# An antibody Fv against a RusA family endodeoxyribonuclease

The target is a RusA family crossover junction endodeoxyribonuclease from Brevibacterium.

Target sequence: MSGCGRMSEWLIDLFIPGTPRAQGSMKHVGRGRMIHEPKLVEWRNWMIESLQAWVRAHFGGWEPLDEPVEVAASFWLPRPANPRLEHAATGLDVDKLQRAAGDALEKSGVLKNDARIVRWINPEKDWTHDFTGDGSIPGVRLKVRTRS

Starting Fv, numbered sequentially along each chain: VH: QVQLQQSDAELVKPGASVKISCKASGYINKQDYMHWAKQKPEQGLEWIGYINLVKGKTKYNEKFKGKATLTADKSSSTAYMQLNSLTSEDSAVYFCKRSGDTHWGQGTTLTVSS VL: DIQMTQSPASLSVSVGETVTITCRASENIKVQLAWYQQKQGKSPQLLVYAAAILVDGVPSRFSGSGSGTQYSLKINSLQSEDFGSYYCQHILNTPPTFGGGTRLEIK

Predicted complex (target, then binder):
């Protein structure tokens, strides 16, 4: 914590590589049946596994947070060859990307329940870029802190 | 930054007990676990157990139950591992590892010699 | 307990070579697998978690892969600072057991 004011430190701060998928995508398989899109299921499971391994490797154990939390999320989407817009303002909705991340935070056991998320901090999506660091490949930067 | 400082190397006789310390600098939170591992020369690593630094909850590798006892002093941010009934098989380097730290403590060499 | 079988036990290689270290779990560990580097006289250092995710700051010449029971760590274009010992560890449950290690030595 800096000495200049009250700032919460991020308990969780990781980049999860992969192609983000929006939750709420349903596939009609005939006869009135609906399933989640298979690529969403894969992405969500990977986020769950990545979060589990992250807290285990960095904390050695983890008890699900059962208190108000804030989440920051930056989603990086594969850049198309000819994007219609300079920013990722087409395709996947940022709120549906957040929904998949919230579900993963709950199902991984990082959070007791995704209802503990009382604030999303600057959620965004954009195209990947050619520079180093976050956004050089597709994925999500996820950060979690308690709100006290 | 959290740093881990382990107690100095120990030379002890068979049958004795030893208590190795691992002091964490910086803030301790309720998610903090201190893990302990054993490494014999030319051999691999073995996980001994953990202790939650705030709540005192422990878990042990069954192999080390009765050999190792893990405790913590929250006020000094220090974890302890006591090793009992020492034999030459207990001669090793012992490491602690804490949450939020991608590195381990520097290690404590234990030599059990008659 | 889940046993981790790591191979090879040692390799003698030159700077610039590519190496692969493998680790097999006795049961499905659901990518809950970490890789550590230990330089001589030093403590282990985490390189990879979730089988394939590099810790921030780890050079991109390192890569992890695998799922189920089969995992590997690959080092492309080996550098002089990469010599030392490497360990896998499952982190699915307790005890989080280690592989037997791989000592990577200069040829």
């Amino acid at each position: 914590m800096s000495g200049c004011g009250r700032m919460s430190e991020w308990l969780i701060d990781l980049f999860i590589p992969g192609t983000p998928r929006a939750q709420g995508s349903m596939k009609h398989v005939g006869r009135g049946r609906m399933i989640h899109e298979p690529k969403l299921v894969e992405w969500r499971n990977w986020m769950i596994e990545s979060l589990q391994a992250w807290v285990r490797a960095h904390f050695g154990g983890w008890e699900p947070l059962d208190e108000p939390v804030e989440v920051a999320a930056s989603f990086w989407l594969p850049r198309p060859a000819n994007p219609r817009l300079e920013h990722a303002a087409t395709g996947l909705d940022v709120d549906k990307l957040q929904r998949a991340a919230g579900d993963a935070l709950e199902k991984s056991g990082v959070l007791k329940n995704d209802a503990r998320i009382v604030r999303w901090i600057n959620p965004e999506k954009d195209w990947t870029h050619d520079f180093t660091g976050d956004g050089s490949i597709p994925g999500v930067r996820l950060k979690v802190r308690t709100r006290s | 930054q959290v740093q881990l400082q382990q107690s100095d190397a120990e030379l002890v006789k068979p049958g004795a007990s030893v208590k190795i310390s691992c002091k964490a600098s910086g803030y301790i939170n309720k998610q903090d676990y201190m893990h302990w591992a054993k490494q014999k020369p030319e051999q691999g690593l073995e996980w001994i157990g953990y202790i939650n630094l705030v709540k005192g909850k422990t878990k042990y590798n069954e192999k080390f139950k009765g050999k190792a006892t893990l405790t913590a002093d929250k006020s000094s941010s220090t974890a302890y591992m006591q090793l009992n009934s020492l034999t030459s098989e207990d001669s090793a380097v012992y490491f602690c590892k804490r949450s939020g730290d991608t590195h381990w403590g520097q290690g404590t060499t234990l030599t059990v010699s008659s | 307990d889940i046993q981790m079988t790591q191979s090879p036990a040692s390799l003698s290689v030159s700077v610039g070579e590519t190496v692969t270290i493998t680790c097999r779990a006795s049961e499905n560990i659901k990518v809950q697998l970490a890789w550590y580097q230990q330089k001589q006289g030093k403590s282990p250092q985490l390189l990879v978690y979730a089988a394939a995710i590099l810790v921030d700051g780890v050079p991109s010449r390192f890569s992890g892969s695998g799922s189920g029971t089969q995992y590997s760590l690959k080092i492309n274009s080996l550098q002089s600072e990469d010599f030392g010992s490497y360990y896998c560890q499952h982190i699915l449950n307790t005890p989080p057991t280690f592989g037997g290690g791989t000592r990577l030595e200069i040829k």

All structures and changes in binding described here are computed predictions, not measurements.

## CDR-L2 and the neighboring framework

Q: What does light I53->Y, in CDR-L2, do?

A: It is computed to be strongly unfavorable. Light I53 rests against target P17, W46 and S50, and with tyrosine the complex cannot be modelled reliably. The ring is probably too bulky for a space that suits isoleucine.

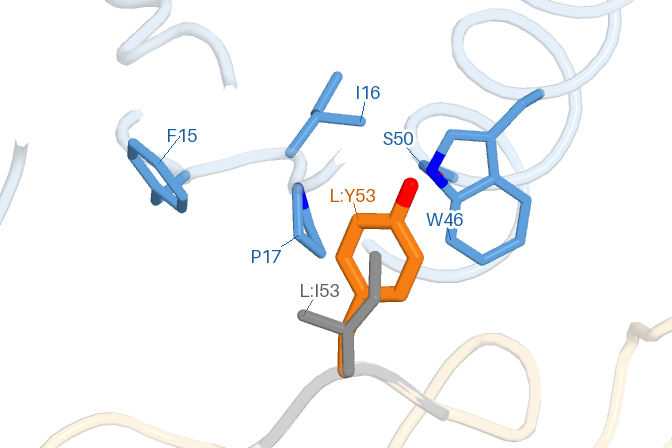
Light I53->Y laid onto the parent's pose near target P17, W46 and S50, with the old side chain gray, the new one orange and target residues blue. Throughout, dashed lines are the polar contacts of just the one model drawn; the description keeps to bonds found in a majority of the models.

Q: How does a design with heavy Y33->H in CDR-H1 and light Y49->E in the framework fare?

A: It comes out far behind in the prediction. Heavy Y33 lies against target G61, while light Y49 covers target L14, A53, W54 and H58. The variant has no dependable binding geometry. Putting a charge on that largely nonpolar patch could be costly, but the two changes cannot be separated.

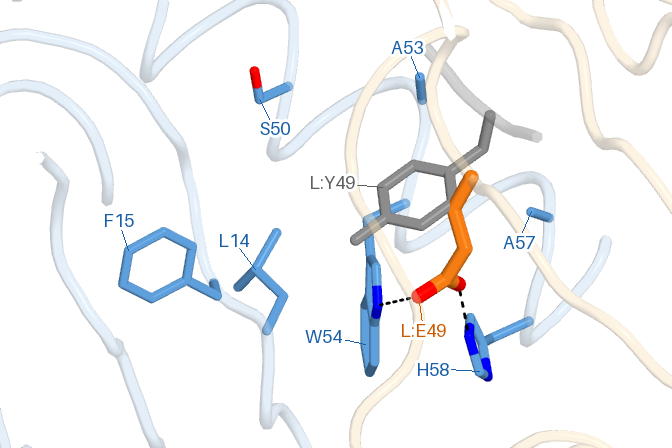
Light Y49->E near target L14, A53, W54 and H58.

## CDR-H1, CDR-L1 and CDR-H3

Q: What follows from heavy Q31->V in CDR-H1 with light V31->Y in CDR-L1?

A: The pair is expected to reduce affinity sharply. Heavy Q31 leans on target F59 and W62 and hydrogen-bonds to the E63 backbone, and light V31 touches target E49. Valine's side chain cannot make that bond, and tyrosine may crowd the helix, though the variant's placement is too uncertain to tell.

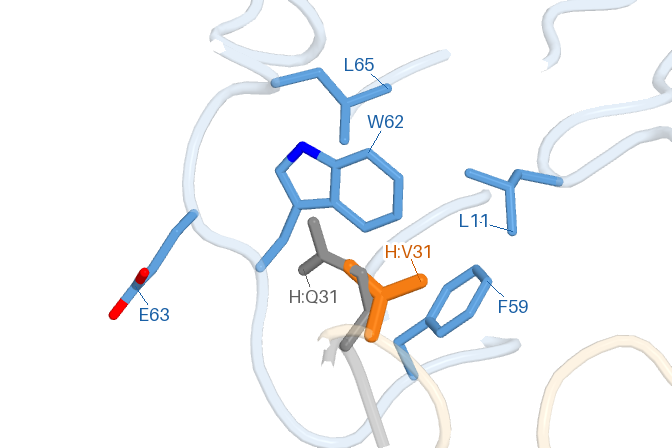
Heavy Q31->V near target F59, W62 and E63.

Q: What about heavy Y33->I together with heavy G100->D in CDR-H3?

A: The design scores about level with the parent sequence, which is kept. Position 33 shifts from target G61 to F59 and G60, while position 100 trades a backbone hydrogen bond with target H58 for contact with F59. Heavy Y50 reaches target G61 and heavy K57 forms a salt bridge with E63, but light Y49 loses H58. Gains and losses appear to cancel.

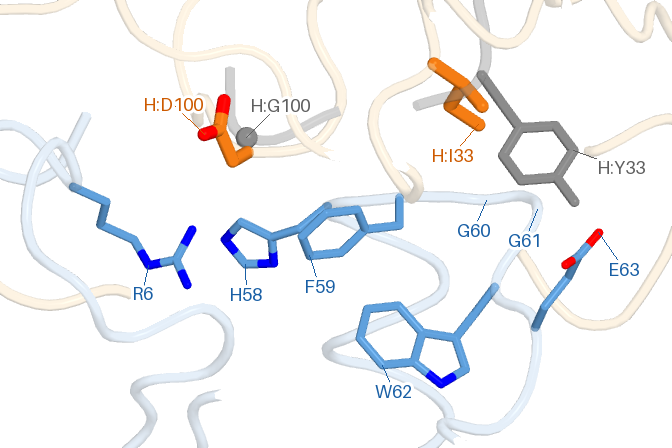
Heavy Y33->I and G100->D beside the target stretch from H58 to E63.

## CDR-L2, CDR-H2 and the CDR3 loops

Q: What is the effect of light D56->Y in CDR-L2?

A: This design is predicted to bind much more weakly. Light D56 forms a salt bridge with target R141, whereas tyrosine only grazes the arginine. As the change is made alone, it suggests that the charge pair matters greatly.

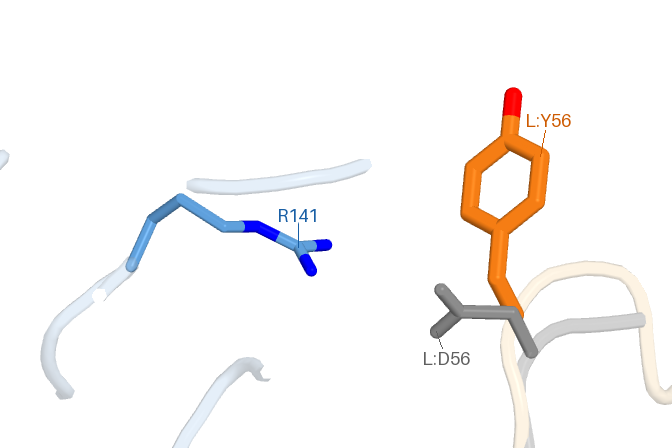
Light D56->Y beside target R141.

Q: How does heavy Y50->F in CDR-H2 fare with heavy K97->L in CDR-H3?

A: The combination scores below the parent sequence. Phenylalanine meets target G60 more fully than tyrosine does, but leucine gives up the hydrogen bond from heavy K97 to the target A57 backbone. Heavy N29 gains target L11 and heavy S99 bonds to the H58 backbone, while heavy H35 loses G60 and light Y49 loses H58. The missing lysine, which can donate to carbonyls near the helix end, is one plausible cause.

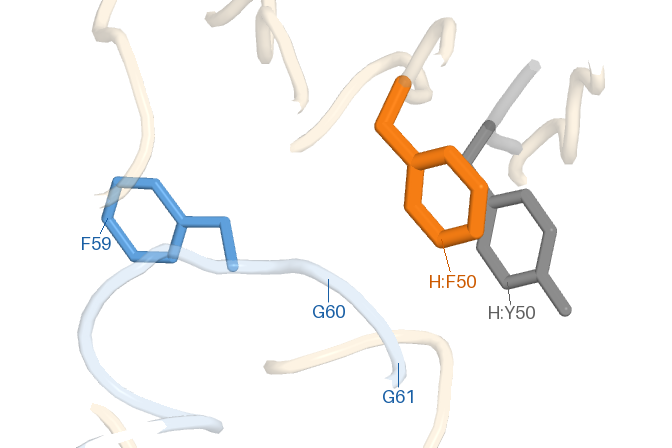
Heavy Y50->F near target F59, G60 and G61.

Q: What happens with heavy K55->S in CDR-H2 and light I53->F?

A: They are computed to be highly unfavorable, and no trustworthy complex emerges. Serine cannot keep the salt bridge from heavy K55 to target E63, and phenylalanine again brings a ring to target P17, W46 and S50. Crowding would fit the tyrosine result, though either change may contribute.

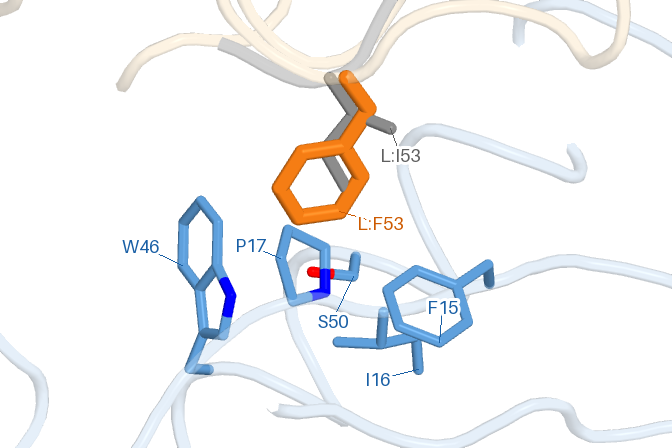
Light I53->F near target P17, W46 and S50.

Q: Where do light A50->I in CDR-L2 and light L92->G in CDR-L3 leave the design?

A: It falls far behind in the prediction. Light A50 sits against target W46, and light L92 just brushes target R56. Isoleucine may not fit where a methyl group does, and glycine may loosen CDR-L3, but the model is too uncertain to show either.

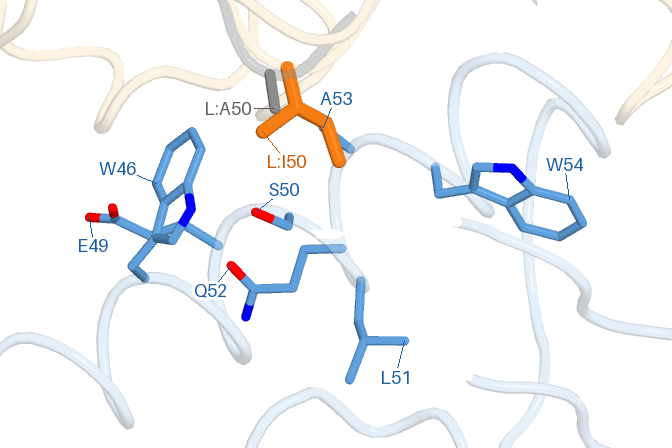
Light A50->I laid onto the parent's pose near target W46, E49, S50 and A53.

## The CDR1 loops and CDR-H2

Q: What comes of heavy Q31->L and heavy H35->L, both in CDR-H1?

A: Together they are expected to reduce affinity. Heavy L31 meets target L11 and L65, abandoning glutamine's contacts with F59, W62 and the E63 backbone, and position 35 moves from target G60 to F59. Heavy Y33 loses target G61, heavy K55 loses E63, and heavy K97 switches from the A57 backbone to that of H58. New contacts from heavy Y50 to target G60 and light L46 to H58 apparently do not compensate.

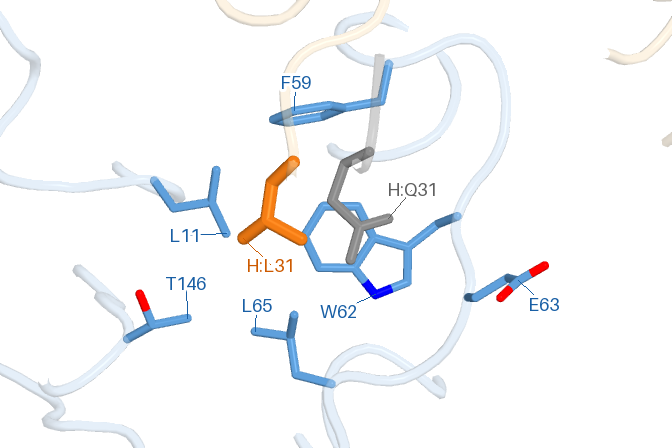
Heavy Q31->L near target L11, F59, W62, E63 and L65.

Q: What does heavy Y33->W do on its own?

A: It is predicted to bind more tightly, and this design becomes the parent sequence. Tyrosine only lies against target G61, whereas tryptophan also hydrogen-bonds to its backbone and reaches E63. Heavy Y50 gains target G61 too, while light Q32 loses Q52. A broad ring with an NH donor seems well suited to a glycine-rich loop, whose backbone is exposed.

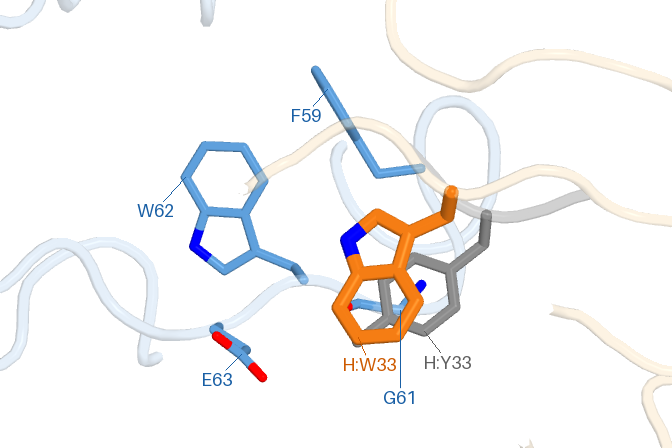
Heavy Y33->W near target F59, G61, W62 and E63.

Q: How does light Q32->M, in CDR-L1, compare?

A: It comes out behind in the prediction. Light Q32 hydrogen-bonds to target R56 and to the backbone of E49 and A53. Methionine touches target E49, Q52 and A53 but makes none of those bonds, so the amide seems to matter more than filling the space.

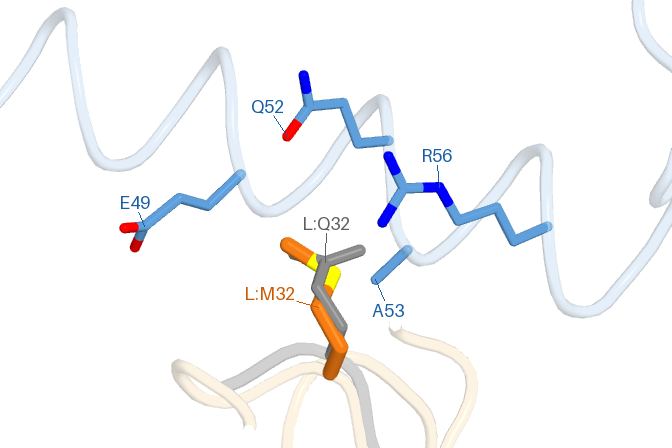
Light Q32->M near target E49, Q52, A53 and R56.

Q: What results from heavy H35->L with heavy G56->D in CDR-H2?

A: The pair is computed to be favorable, and both changes enter the parent sequence. In the outgoing parent, heavy H35 bonds to the target F59 backbone and touches G60, while leucine only skims both. Heavy position 56 has no lasting target contact before or after. The contacts do not explain the gain, and neither change can take the credit alone.

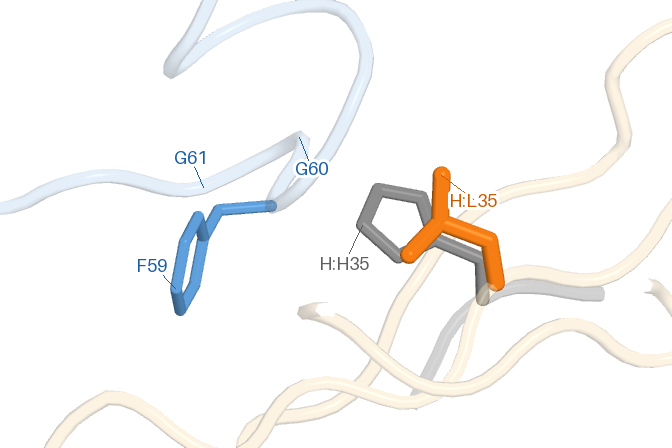
Heavy H35->L near target F59, G60 and G61.

Q: What happens when heavy W33->Y accompanies light Q32->M?

A: The design is predicted to bind more weakly. Tyrosine keeps contact with target G61 but loses the bond to its backbone and the reach to E63. Methionine again replaces hydrogen bonds to target E49, A53 and R56 with simple packing, consistent with its effect alone.

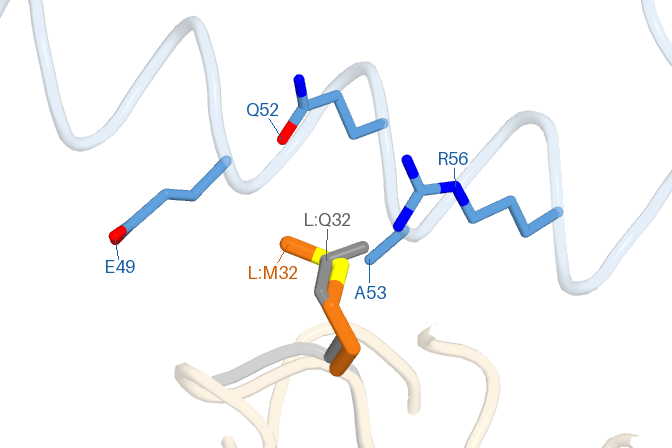
Light Q32->M beside target E49, Q52, A53 and R56.

## CDR-L2 and other loops of both chains

Q: How do heavy Y50->S and light I53->V perform?

A: They score far below the parent sequence. Heavy Y50 covers target G60 and G61, whereas serine scarcely reaches G60. Valine retains target P17 and W46 but loses S50. Both changes shrink a side chain, and the combined loss of packing probably explains the drop.

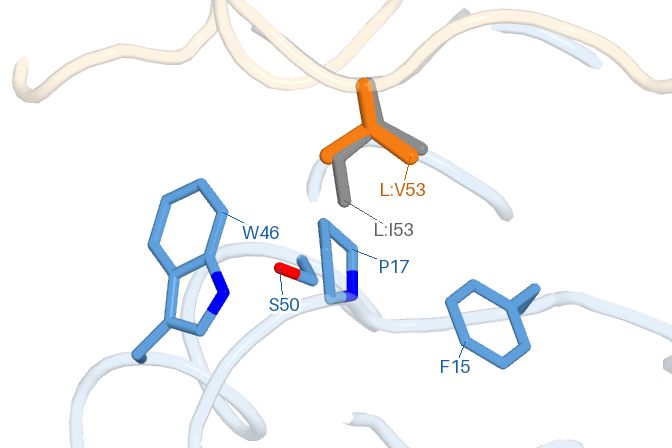
Light I53->V near target F15, P17, W46 and S50.

Q: What about light D56->E with light I91->A in CDR-L3?

A: A large loss of affinity is expected, with no reliable placement of the Fv. Glutamate keeps the charge that pairs with target R141, though at a longer reach. Alanine removes most of the side chain that lies across target A53, R56 and A57. That looks the harsher change, but it is not tested alone.

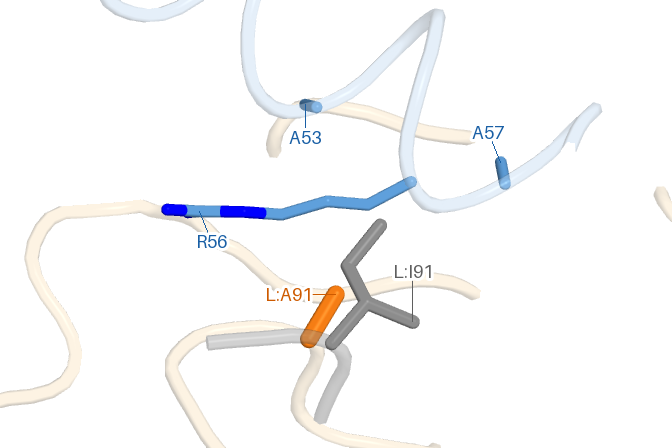
Light I91->A near target A53, R56 and A57.

Q: What do heavy Y27->R in CDR-H1 and light I53->S do?

A: They are computed to be very unfavorable. Heavy position 27 makes no persistent target contact with either residue. Serine hardly meets target P17 and W46 and loses S50, and light Y49 loses H58. Serine is probably too small and polar here, though an indirect effect of the arginine remains possible.

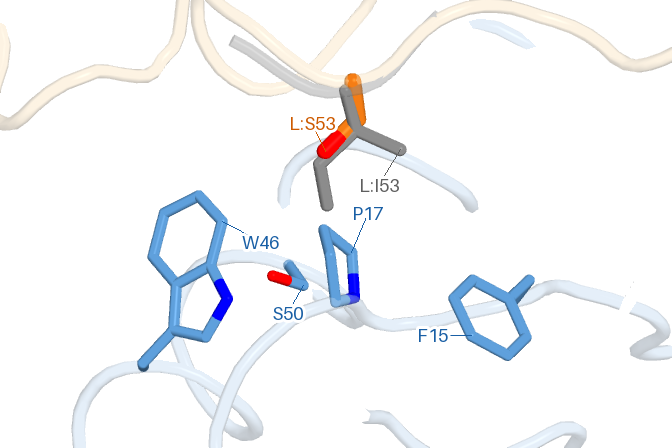
Light I53->S near target F15, P17, W46 and S50.

## CDR-H1 and CDR-H3

Q: How does heavy W33->Y fare alongside heavy S99->G in CDR-H3?

A: This design comes out ahead in the prediction, and both changes are kept. Tyrosine gives up the target G61 backbone bond and the E63 contact, but lies against G61 and W62. Heavy S99 rests on target F59, while glycine only brushes H58 and F59. Heavy L35 now settles against F59, and heavy N29 meets target L11. Removing the serine side chain may let the surfaces fit together differently, although no design isolates that change.

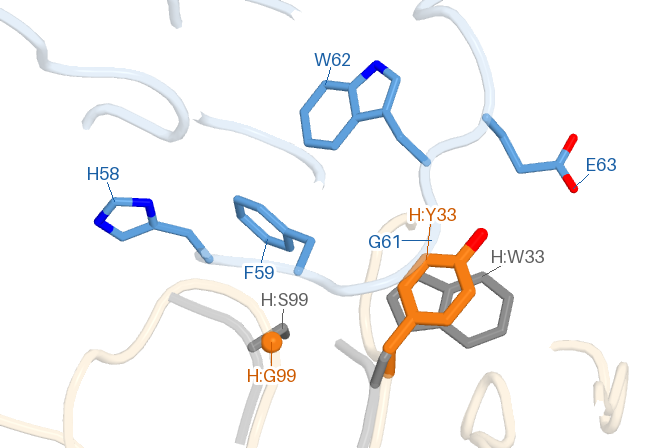
Heavy W33->Y and S99->G near target H58, F59, G61, W62 and E63.

## What this target wants

The best design carries heavy H35->L, G56->D and S99->G, with heavy Y33 restored and the light chain unchanged. It is predicted to bind far more tightly than the start, with a confidently modelled interface.

Final sequence: VH: QVQLQQSDAELVKPGASVKISCKASGYINKQDYMLWAKQKPEQGLEWIGYINLVKDKTKYNEKFKGKATLTADKSSSTAYMQLNSLTSEDSAVYFCKRGGDTHWGQGTTLTVSS VL: DIQMTQSPASLSVSVGETVTITCRASENIKVQLAWYQQKQGKSPQLLVYAAAILVDGVPSRFSGSGSGTQYSLKINSLQSEDFGSYYCQHILNTPPTFGGGTRLEIK

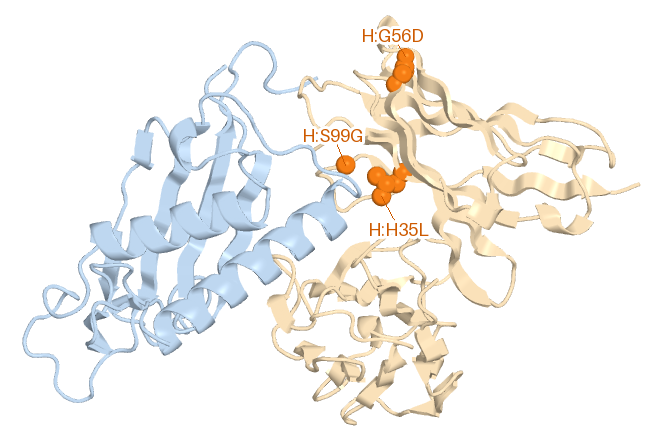
The final complex, with the target pale blue, the binder pale orange and side chains that differ from the start as orange spheres.

Along the target helix and neighboring strands, the predictions favor the original light chain. Light I53 offers a medium-sized hydrophobic side chain to target P17, W46 and S50, and every design with a larger or smaller residue there falls far behind. Single changes also support an amide at light 32 for hydrogen bonds to the helix and an acid at light 56 for target R141. Paired changes argue less directly for aromatic light Y49, small light A50 and hydrophobic light I91.

Around target H58 to E63, the predictions allow more variation in the heavy chain. They favor aromatic residues at heavy 33 and 50 over the loop's glycines, with tryptophan or tyrosine at 33 depending on context, and heavy L35 and G99 in the combinations tested. They also lean toward keeping heavy Q31 and K97 for backbone hydrogen bonds. The final model pairs heavy K30 and K57 with target E67 and E63.

The changes the predictions most clearly advise against are a bulky ring at light 53, loss of the charge at light 56, and trading the hydrogen bonds of light Q32 for nonpolar contact.